Biochemist: The target is a bacterial cupin: MNNETIIKDPSSSDTGWEFLDGSTRSAVNLRTSFVGIGTYRPGWRWSEHVGKQTGKPSENHIGYILSGSFIVKSANGEESVVGPSEAFELAPGHDAWVNGDQPCVALDFGCNEKHEL

The starting nanobody is: EVQLVESGGGLVKPGGSLRLSCAASGFTSSPAVMAWFRQAPGKEREFVSAISGGGITSYADSVKGRFTISRDNAKNSLYLQMNSLRAEDTAVYYCAAAEDENWFPSEEDTYDYWGQGTLVTVSS

Structural biologist: All the structures and binding effects we discuss are computed predictions, not measurements.

Biochemist: Numbering each chain sequentially, what does p.Ala50Phe + p.Gly54Asn + p.Asp100Glu do to the nanobody?

Structural biologist: In CDR2, Ala50 rests against target Trp17 and Gly54 grazes target Leu20 and Gln53, while Asp100 in CDR3 forms a salt bridge with target Lys56. The modelled interaction gets weaker, and no reliable pose emerges. Phenylalanine may crowd Trp17, but the replacements cannot be judged separately.

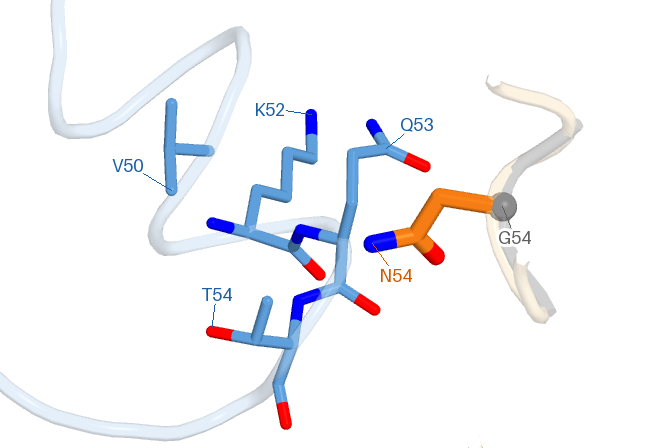
The p.Gly54Asn replacement is laid onto the earlier pose, with the old residue gray, the new one orange, and target Val50, Lys52, Gln53 and Thr54 blue. Only one of the repeated predictions is pictured each time, with dashes for its possible hydrogen bonds; the text counts only contacts that most of the models share.

Biochemist: What about p.Ala50Val + p.Ile51His?

Structural biologist: Both CDR2 residues meet target Trp17, Ile51 only faintly. Predicted affinity decreases. The binder's placement is uncertain, so I can only suggest that valine needs too much room or that polar histidine unsettles the loop's base.

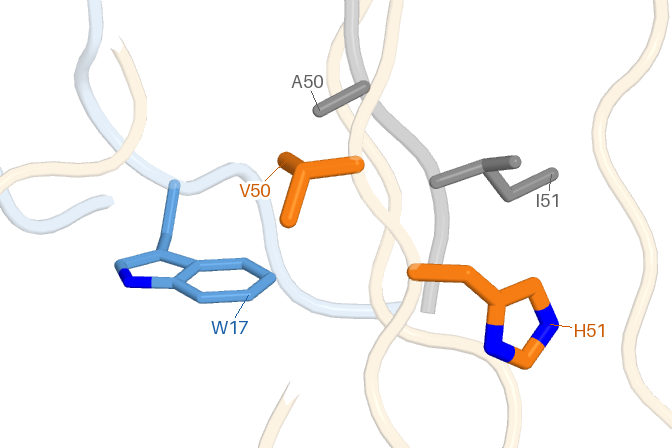
The p.Ala50Val + p.Ile51His replacements appear beside target Trp17.

Biochemist: And p.Phe104Tyr?

Structural biologist: Phe104 in CDR3 lies against target Ala27, Val28, Asn29 and Phe34. The replacement is computed to be unfavorable, with no dependable pose. The added hydroxyl may be hard to accommodate in this version of the interface.

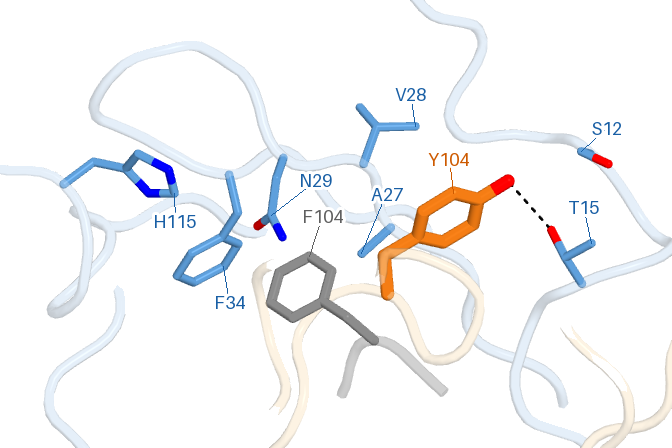
Target Ala27, Val28, Asn29 and Phe34 are drawn around p.Phe104Tyr.

Biochemist: How does p.Ser58Arg fare?

Structural biologist: Ser58 in CDR2 hydrogen-bonds to the backbone of target Gly16 and touches Trp17. Predicted affinity decreases, so the starting sequence remains the working design. No clear pose results; long, charged arginine probably cannot reproduce serine's close approach to the backbone.

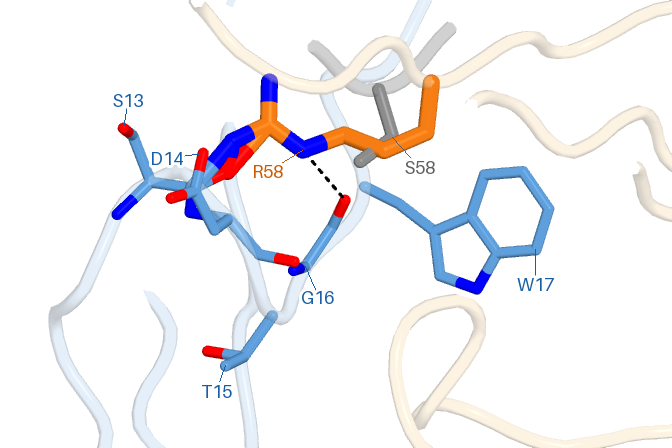
The p.Ser58Arg replacement is shown with target Ser13 through Trp17.

Biochemist: What happens with p.Ser52Tyr?

Structural biologist: Ser52 in CDR2 only brushes target Trp17. The modelled interaction gets much stronger, and this becomes the working design. Tyr52 sits against the tryptophan, probably covering surface that serine leaves open. Binder Ser58 also gains a hydrogen bond to the backbone of target Ser13, and binder Trp103 trades contact with target Arg25 for Thr54.

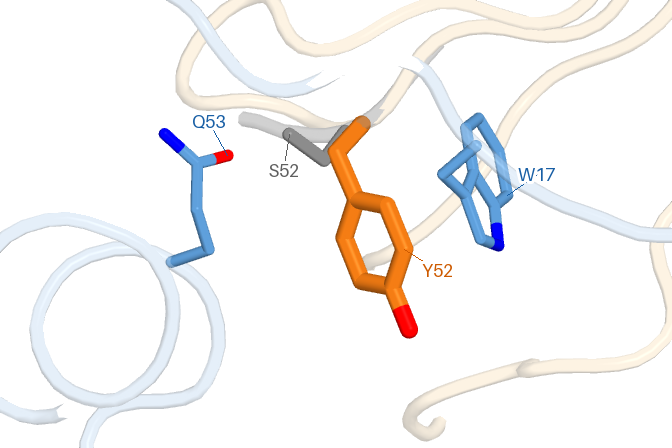
Target Trp17 and Gln53 accompany p.Ser52Tyr.

Biochemist: What comes of p.Ser58Phe + p.Trp103Val + p.Ser106Arg?

Structural biologist: Ser58 bonds to the target backbone at Ser13 and Gly16 and touches Trp17. In CDR3, Trp103 contacts target Trp17, Val50 and Thr54, and Ser106 bonds to the backbone of target Asp14. Predicted affinity decreases sharply, without a trustworthy pose. Losing the serine hydroxyls and a broad aromatic surface could each contribute.

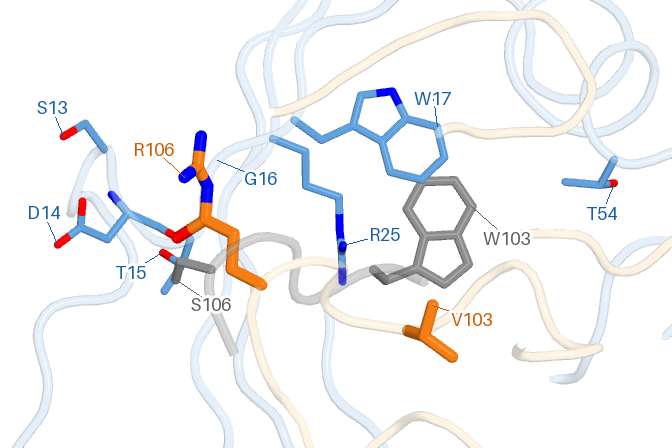
The p.Trp103Val + p.Ser106Arg replacements appear with target Ser13 through Trp17, Arg25 and Thr54.

Biochemist: And p.Pro105His?

Structural biologist: Pro105 in CDR3 nestles against target Thr15, Gly16 and Trp17. This step is computed to be highly unfavorable, and the binder cannot be placed reliably. Proline's compact ring likely both fits that stretch and holds the loop in shape.

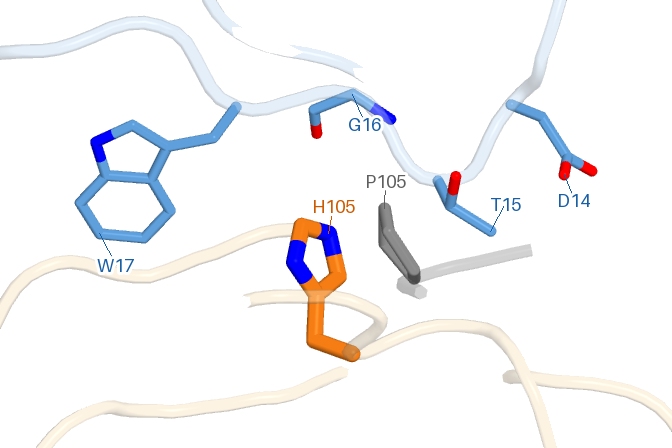
Target Asp14 through Trp17 are shown beside p.Pro105His.

Biochemist: What does p.Asn102Gly + p.Phe104Tyr do?

Structural biologist: Asn102 in CDR3 uses its backbone to hydrogen-bond to target Trp17, and Phe104 covers target Ala27, Val28, Asn29 and Phe34. The modelled interaction gets much weaker, leaving no convincing pose. Glycine retains the backbone groups but may loosen the loop, and tyrosine's share is unresolved.

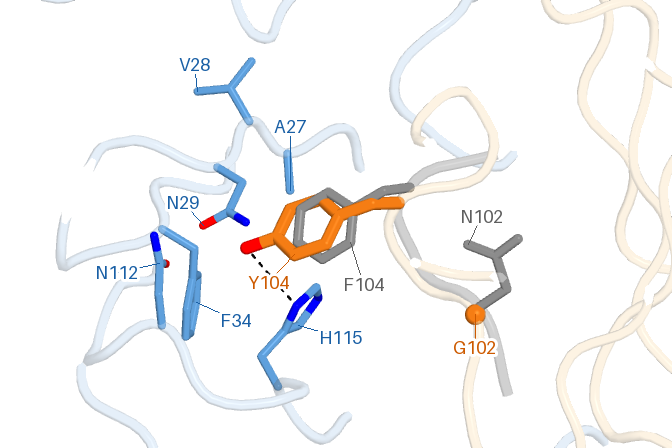
The p.Asn102Gly + p.Phe104Tyr replacements appear with target Ala27, Val28, Asn29 and Phe34.

Biochemist: How about p.Thr57Lys + p.Glu101Tyr?

Structural biologist: Thr57 in CDR2 pairs backbone to backbone with target Glu18. Glu101 in CDR3 touches target Thr54 and lies near the similarly charged target Glu59. Predicted affinity decreases. Lys57 keeps the pairing, and Tyr101 keeps the Thr54 contact while bonding to the backbone of target Gln53. However, binder Gly54 loses its hydrogen bond to Gln53, which may offset that gain.

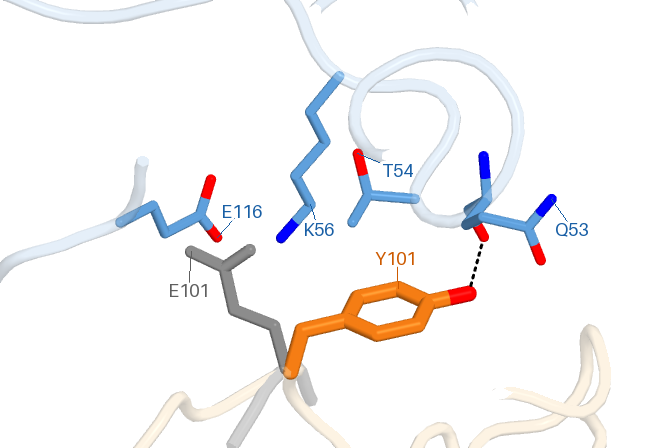
Target Gln53, Thr54, Lys56 and Glu116 are drawn with p.Glu101Tyr.

Biochemist: What follows from p.Gly55Ser + p.Ala98Asp + p.Trp103Gln?

Structural biologist: Gly55 in CDR2 skims target Leu20 and Gln53, Ala98 in CDR3 has no persistent contact, and Trp103 meets target Trp17, Val50 and Thr54. Predicted affinity increases, and all three replacements join the working design. Ser55 hydrogen-bonds to target Gln53, and Gln103 bonds to target Arg25 while touching Phe34; Asp98 has no steady partner. Binder Tyr52 reaches target Thr54, and binder Gly54 now pairs with the backbone of Gln53. The new polar bonds plausibly outweigh lost packing at target Asp14 and Leu20, and binder Asp61 nearing the negative Asp14, though no replacement earns the credit alone.

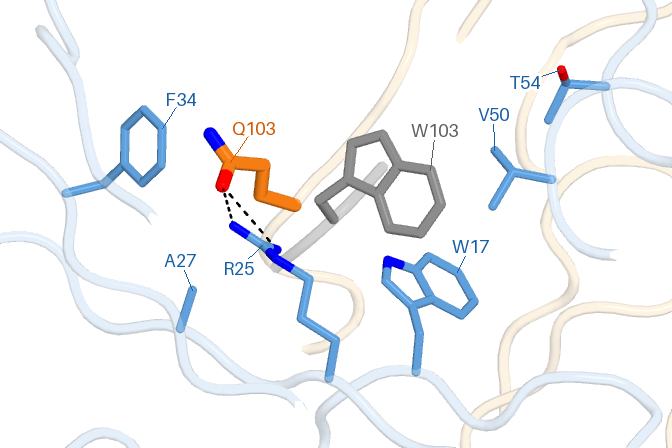
The p.Trp103Gln replacement is shown among target Trp17, Arg25, Phe34, Val50 and Thr54.

Biochemist: And p.Glu101Ala + p.Phe104Tyr?

Structural biologist: Glu101 now just grazes target Lys56, while Phe104 rests on target Ala27, Val28 and Asn29. Predicted affinity is essentially unchanged, so the working design stays. Ala101 touches target His115 and Glu116, and Tyr104 keeps the ring's contacts while hydrogen-bonding to Asn29. Tolerance of that hydroxyl seems to depend on the surrounding residues.

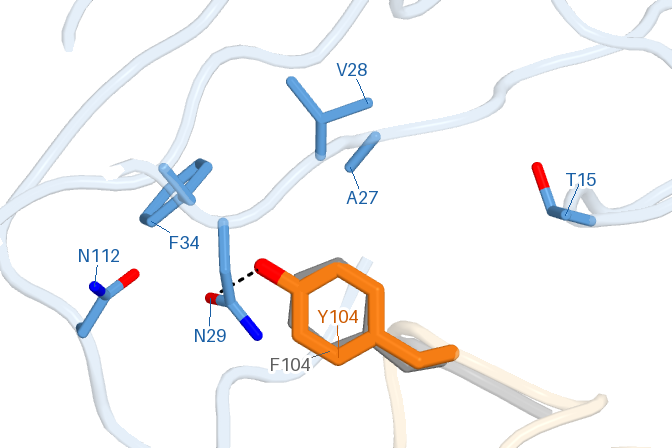
The p.Phe104Tyr replacement appears near target Ala27, Val28, Asn29 and Phe34.

Biochemist: What does p.Gly54Tyr change?

Structural biologist: Gly54 shares a backbone hydrogen bond with target Gln53. The modelled interaction holds about level, and tyrosine is not kept. The bond survives, but the ring finds no steady contact, which may explain the indifference.

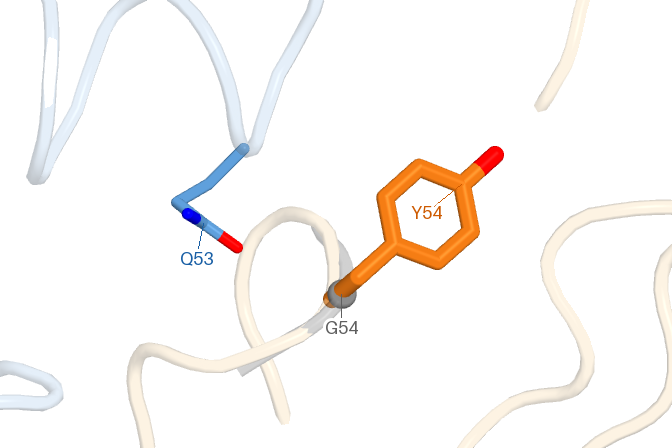
Target Gln53 is drawn beside p.Gly54Tyr.

Biochemist: How does p.Ile56Phe turn out?

Structural biologist: Ile56 in CDR2 fits against target Trp17, Phe19 and Gln53. The replacement is computed to be strongly unfavorable. Phenylalanine touches the same residues, so the contacts do not explain it; perhaps a flat ring fits less well than a branched chain.

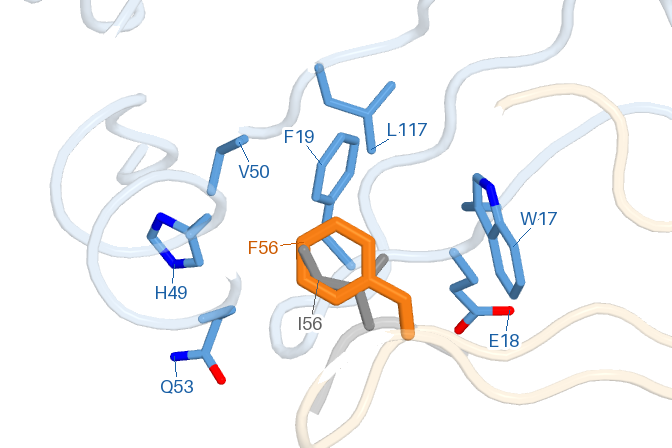
The p.Ile56Phe replacement is shown with target Trp17, Phe19 and Gln53.

Biochemist: What about p.Tyr52Val + p.Thr57Arg?

Structural biologist: Tyr52 contacts target Trp17 and Thr54, and Thr57 pairs with the backbone of target Glu18. Predicted affinity stays about the same, and neither replacement is adopted. Val52 still touches Trp17, Arg57 preserves the pairing, and binder Asp100 regains its salt bridge with target Lys56. Valine may supply enough nonpolar surface, or other gains may mask a loss.

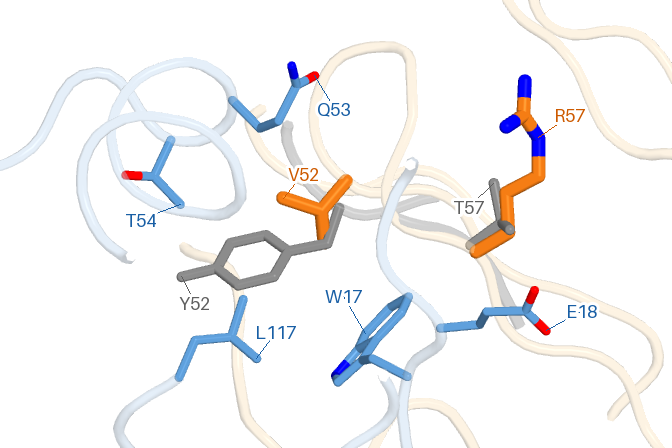
Target Trp17, Glu18, Gln53 and Thr54 accompany p.Tyr52Val + p.Thr57Arg.

Biochemist: And p.Tyr52Thr + p.Gln103Trp?

Structural biologist: Tyr52 lies against target Trp17 and Thr54, while Gln103 bonds to target Arg25 and touches Phe34. Here the modelled interaction gets far weaker. Thr52 retains only Trp17, Trp103 meets Arg25 without the hydrogen bond, and binder Ser55 loses its bond to target Gln53. Reduced packing and lost polar bonds could both matter.

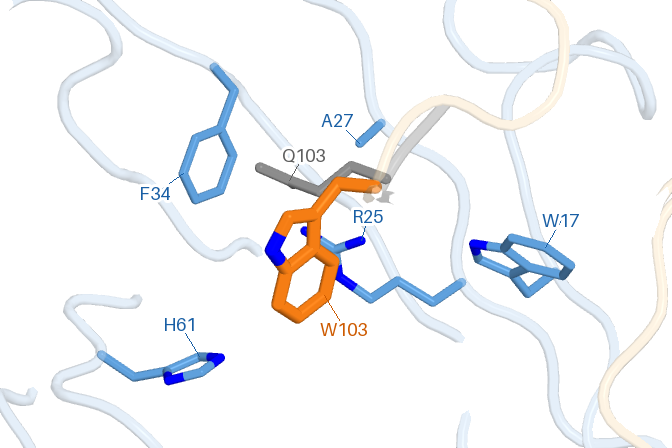
The p.Gln103Trp replacement appears with target Trp17, Arg25 and Phe34.

Biochemist: What happens with p.Ala50Leu + p.Tyr52His?

Structural biologist: Both original residues touch target Trp17, and Tyr52 also reaches target Thr54. Predicted affinity decreases steeply, and the pose is uncertain. Crowding by leucine would fit the other enlargements of Ala50, although each comes with additional replacements.

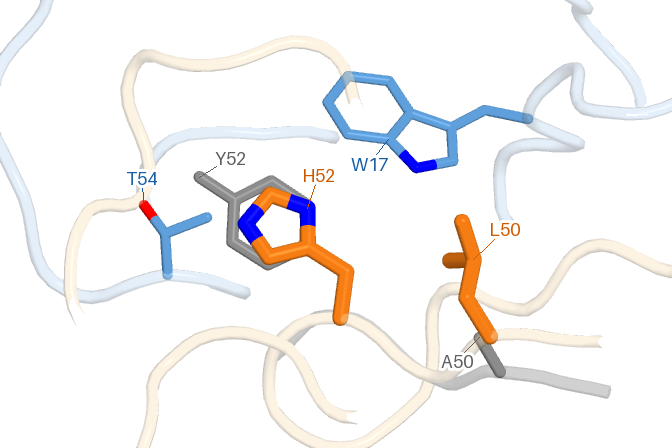
The p.Ala50Leu + p.Tyr52His replacements are shown with target Trp17 and Thr54.

Biochemist: How does p.Gly54Val + p.Glu101Ala fare?

Structural biologist: Gly54 pairs with the backbone of target Gln53, and Glu101 has only glancing contact with target Lys56. This step is computed to be favorable, and both replacements are kept. Val54 preserves the bond and adds packing against Gln53. Ala101 touches target Lys114, which now forms a salt bridge with binder Asp98. Removing glutamate may let that pair form, but neither replacement is tested alone.

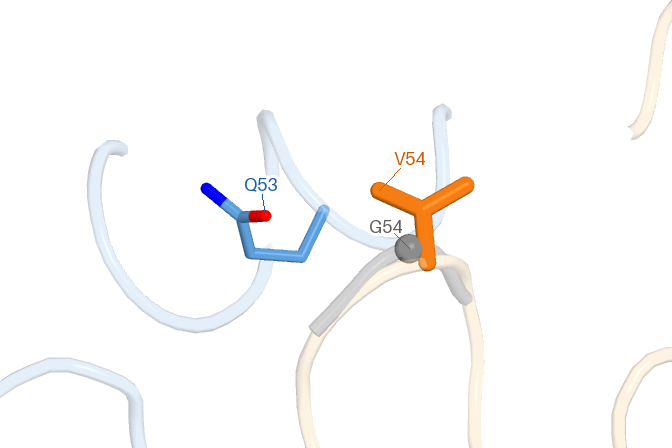
The p.Gly54Val replacement is drawn beside target Gln53.

Biochemist: Which design is best overall?

Structural biologist: The one carrying p.Ser52Tyr + p.Gly54Val + p.Gly55Ser + p.Ala98Asp + p.Glu101Ala + p.Trp103Gln. Its modelled interaction is much stronger than the starting design's, and its interface is confidently predicted.

Its sequence is: EVQLVESGGGLVKPGGSLRLSCAASGFTSSPAVMAWFRQAPGKEREFVSAIYGVSITSYADSVKGRFTISRDNAKNSLYLQMNSLRAEDTAVYYCAADEDANQFPSEEDTYDYWGQGTLVTVSS

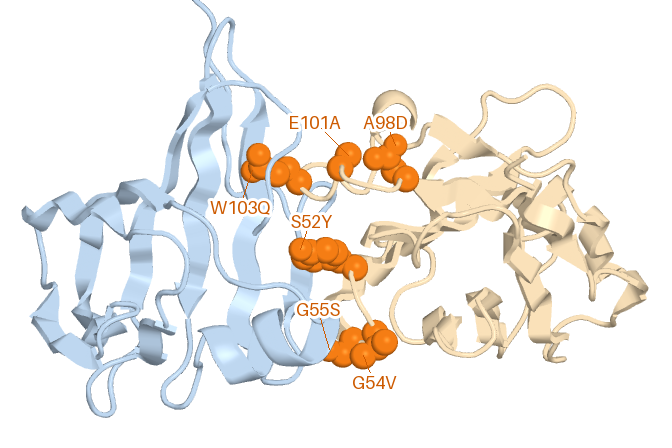
The whole complex shows the target in pale blue and the binder in pale orange, with side chains that differ from the start as orange spheres.

Biochemist: What does this target want from a binder?

Structural biologist: The predictions favor a close fit around target Trp17, supplied by binder Val33, a small Ala50, Tyr52, a branched Ile56 and Pro105. Tyrosine in place of Ser52 is the only gain isolated to a single replacement, though valine there is tolerated alongside Arg57. An aromatic ring at binder position 104 covers target Ala27 through Asn29, with phenylalanine the safer choice.

Around that core, they favor neutral hydrogen-bonding side chains: Ser58 and Ser106 for the target backbone, Ser55 for target Gln53, and Gln103 for target Arg25. Binder positions 54, 57 and 102 bond through their backbones, with Val54 adding packing, while acidic Asp98 and small Ala101 suit target Lys114.

They argue against phenylalanine at binder position 56, arginine at 58 and histidine at 105. Less certainly, because those replacements come in combinations, they also disfavor extra bulk at 50, glycine at 102 and arginine at 106.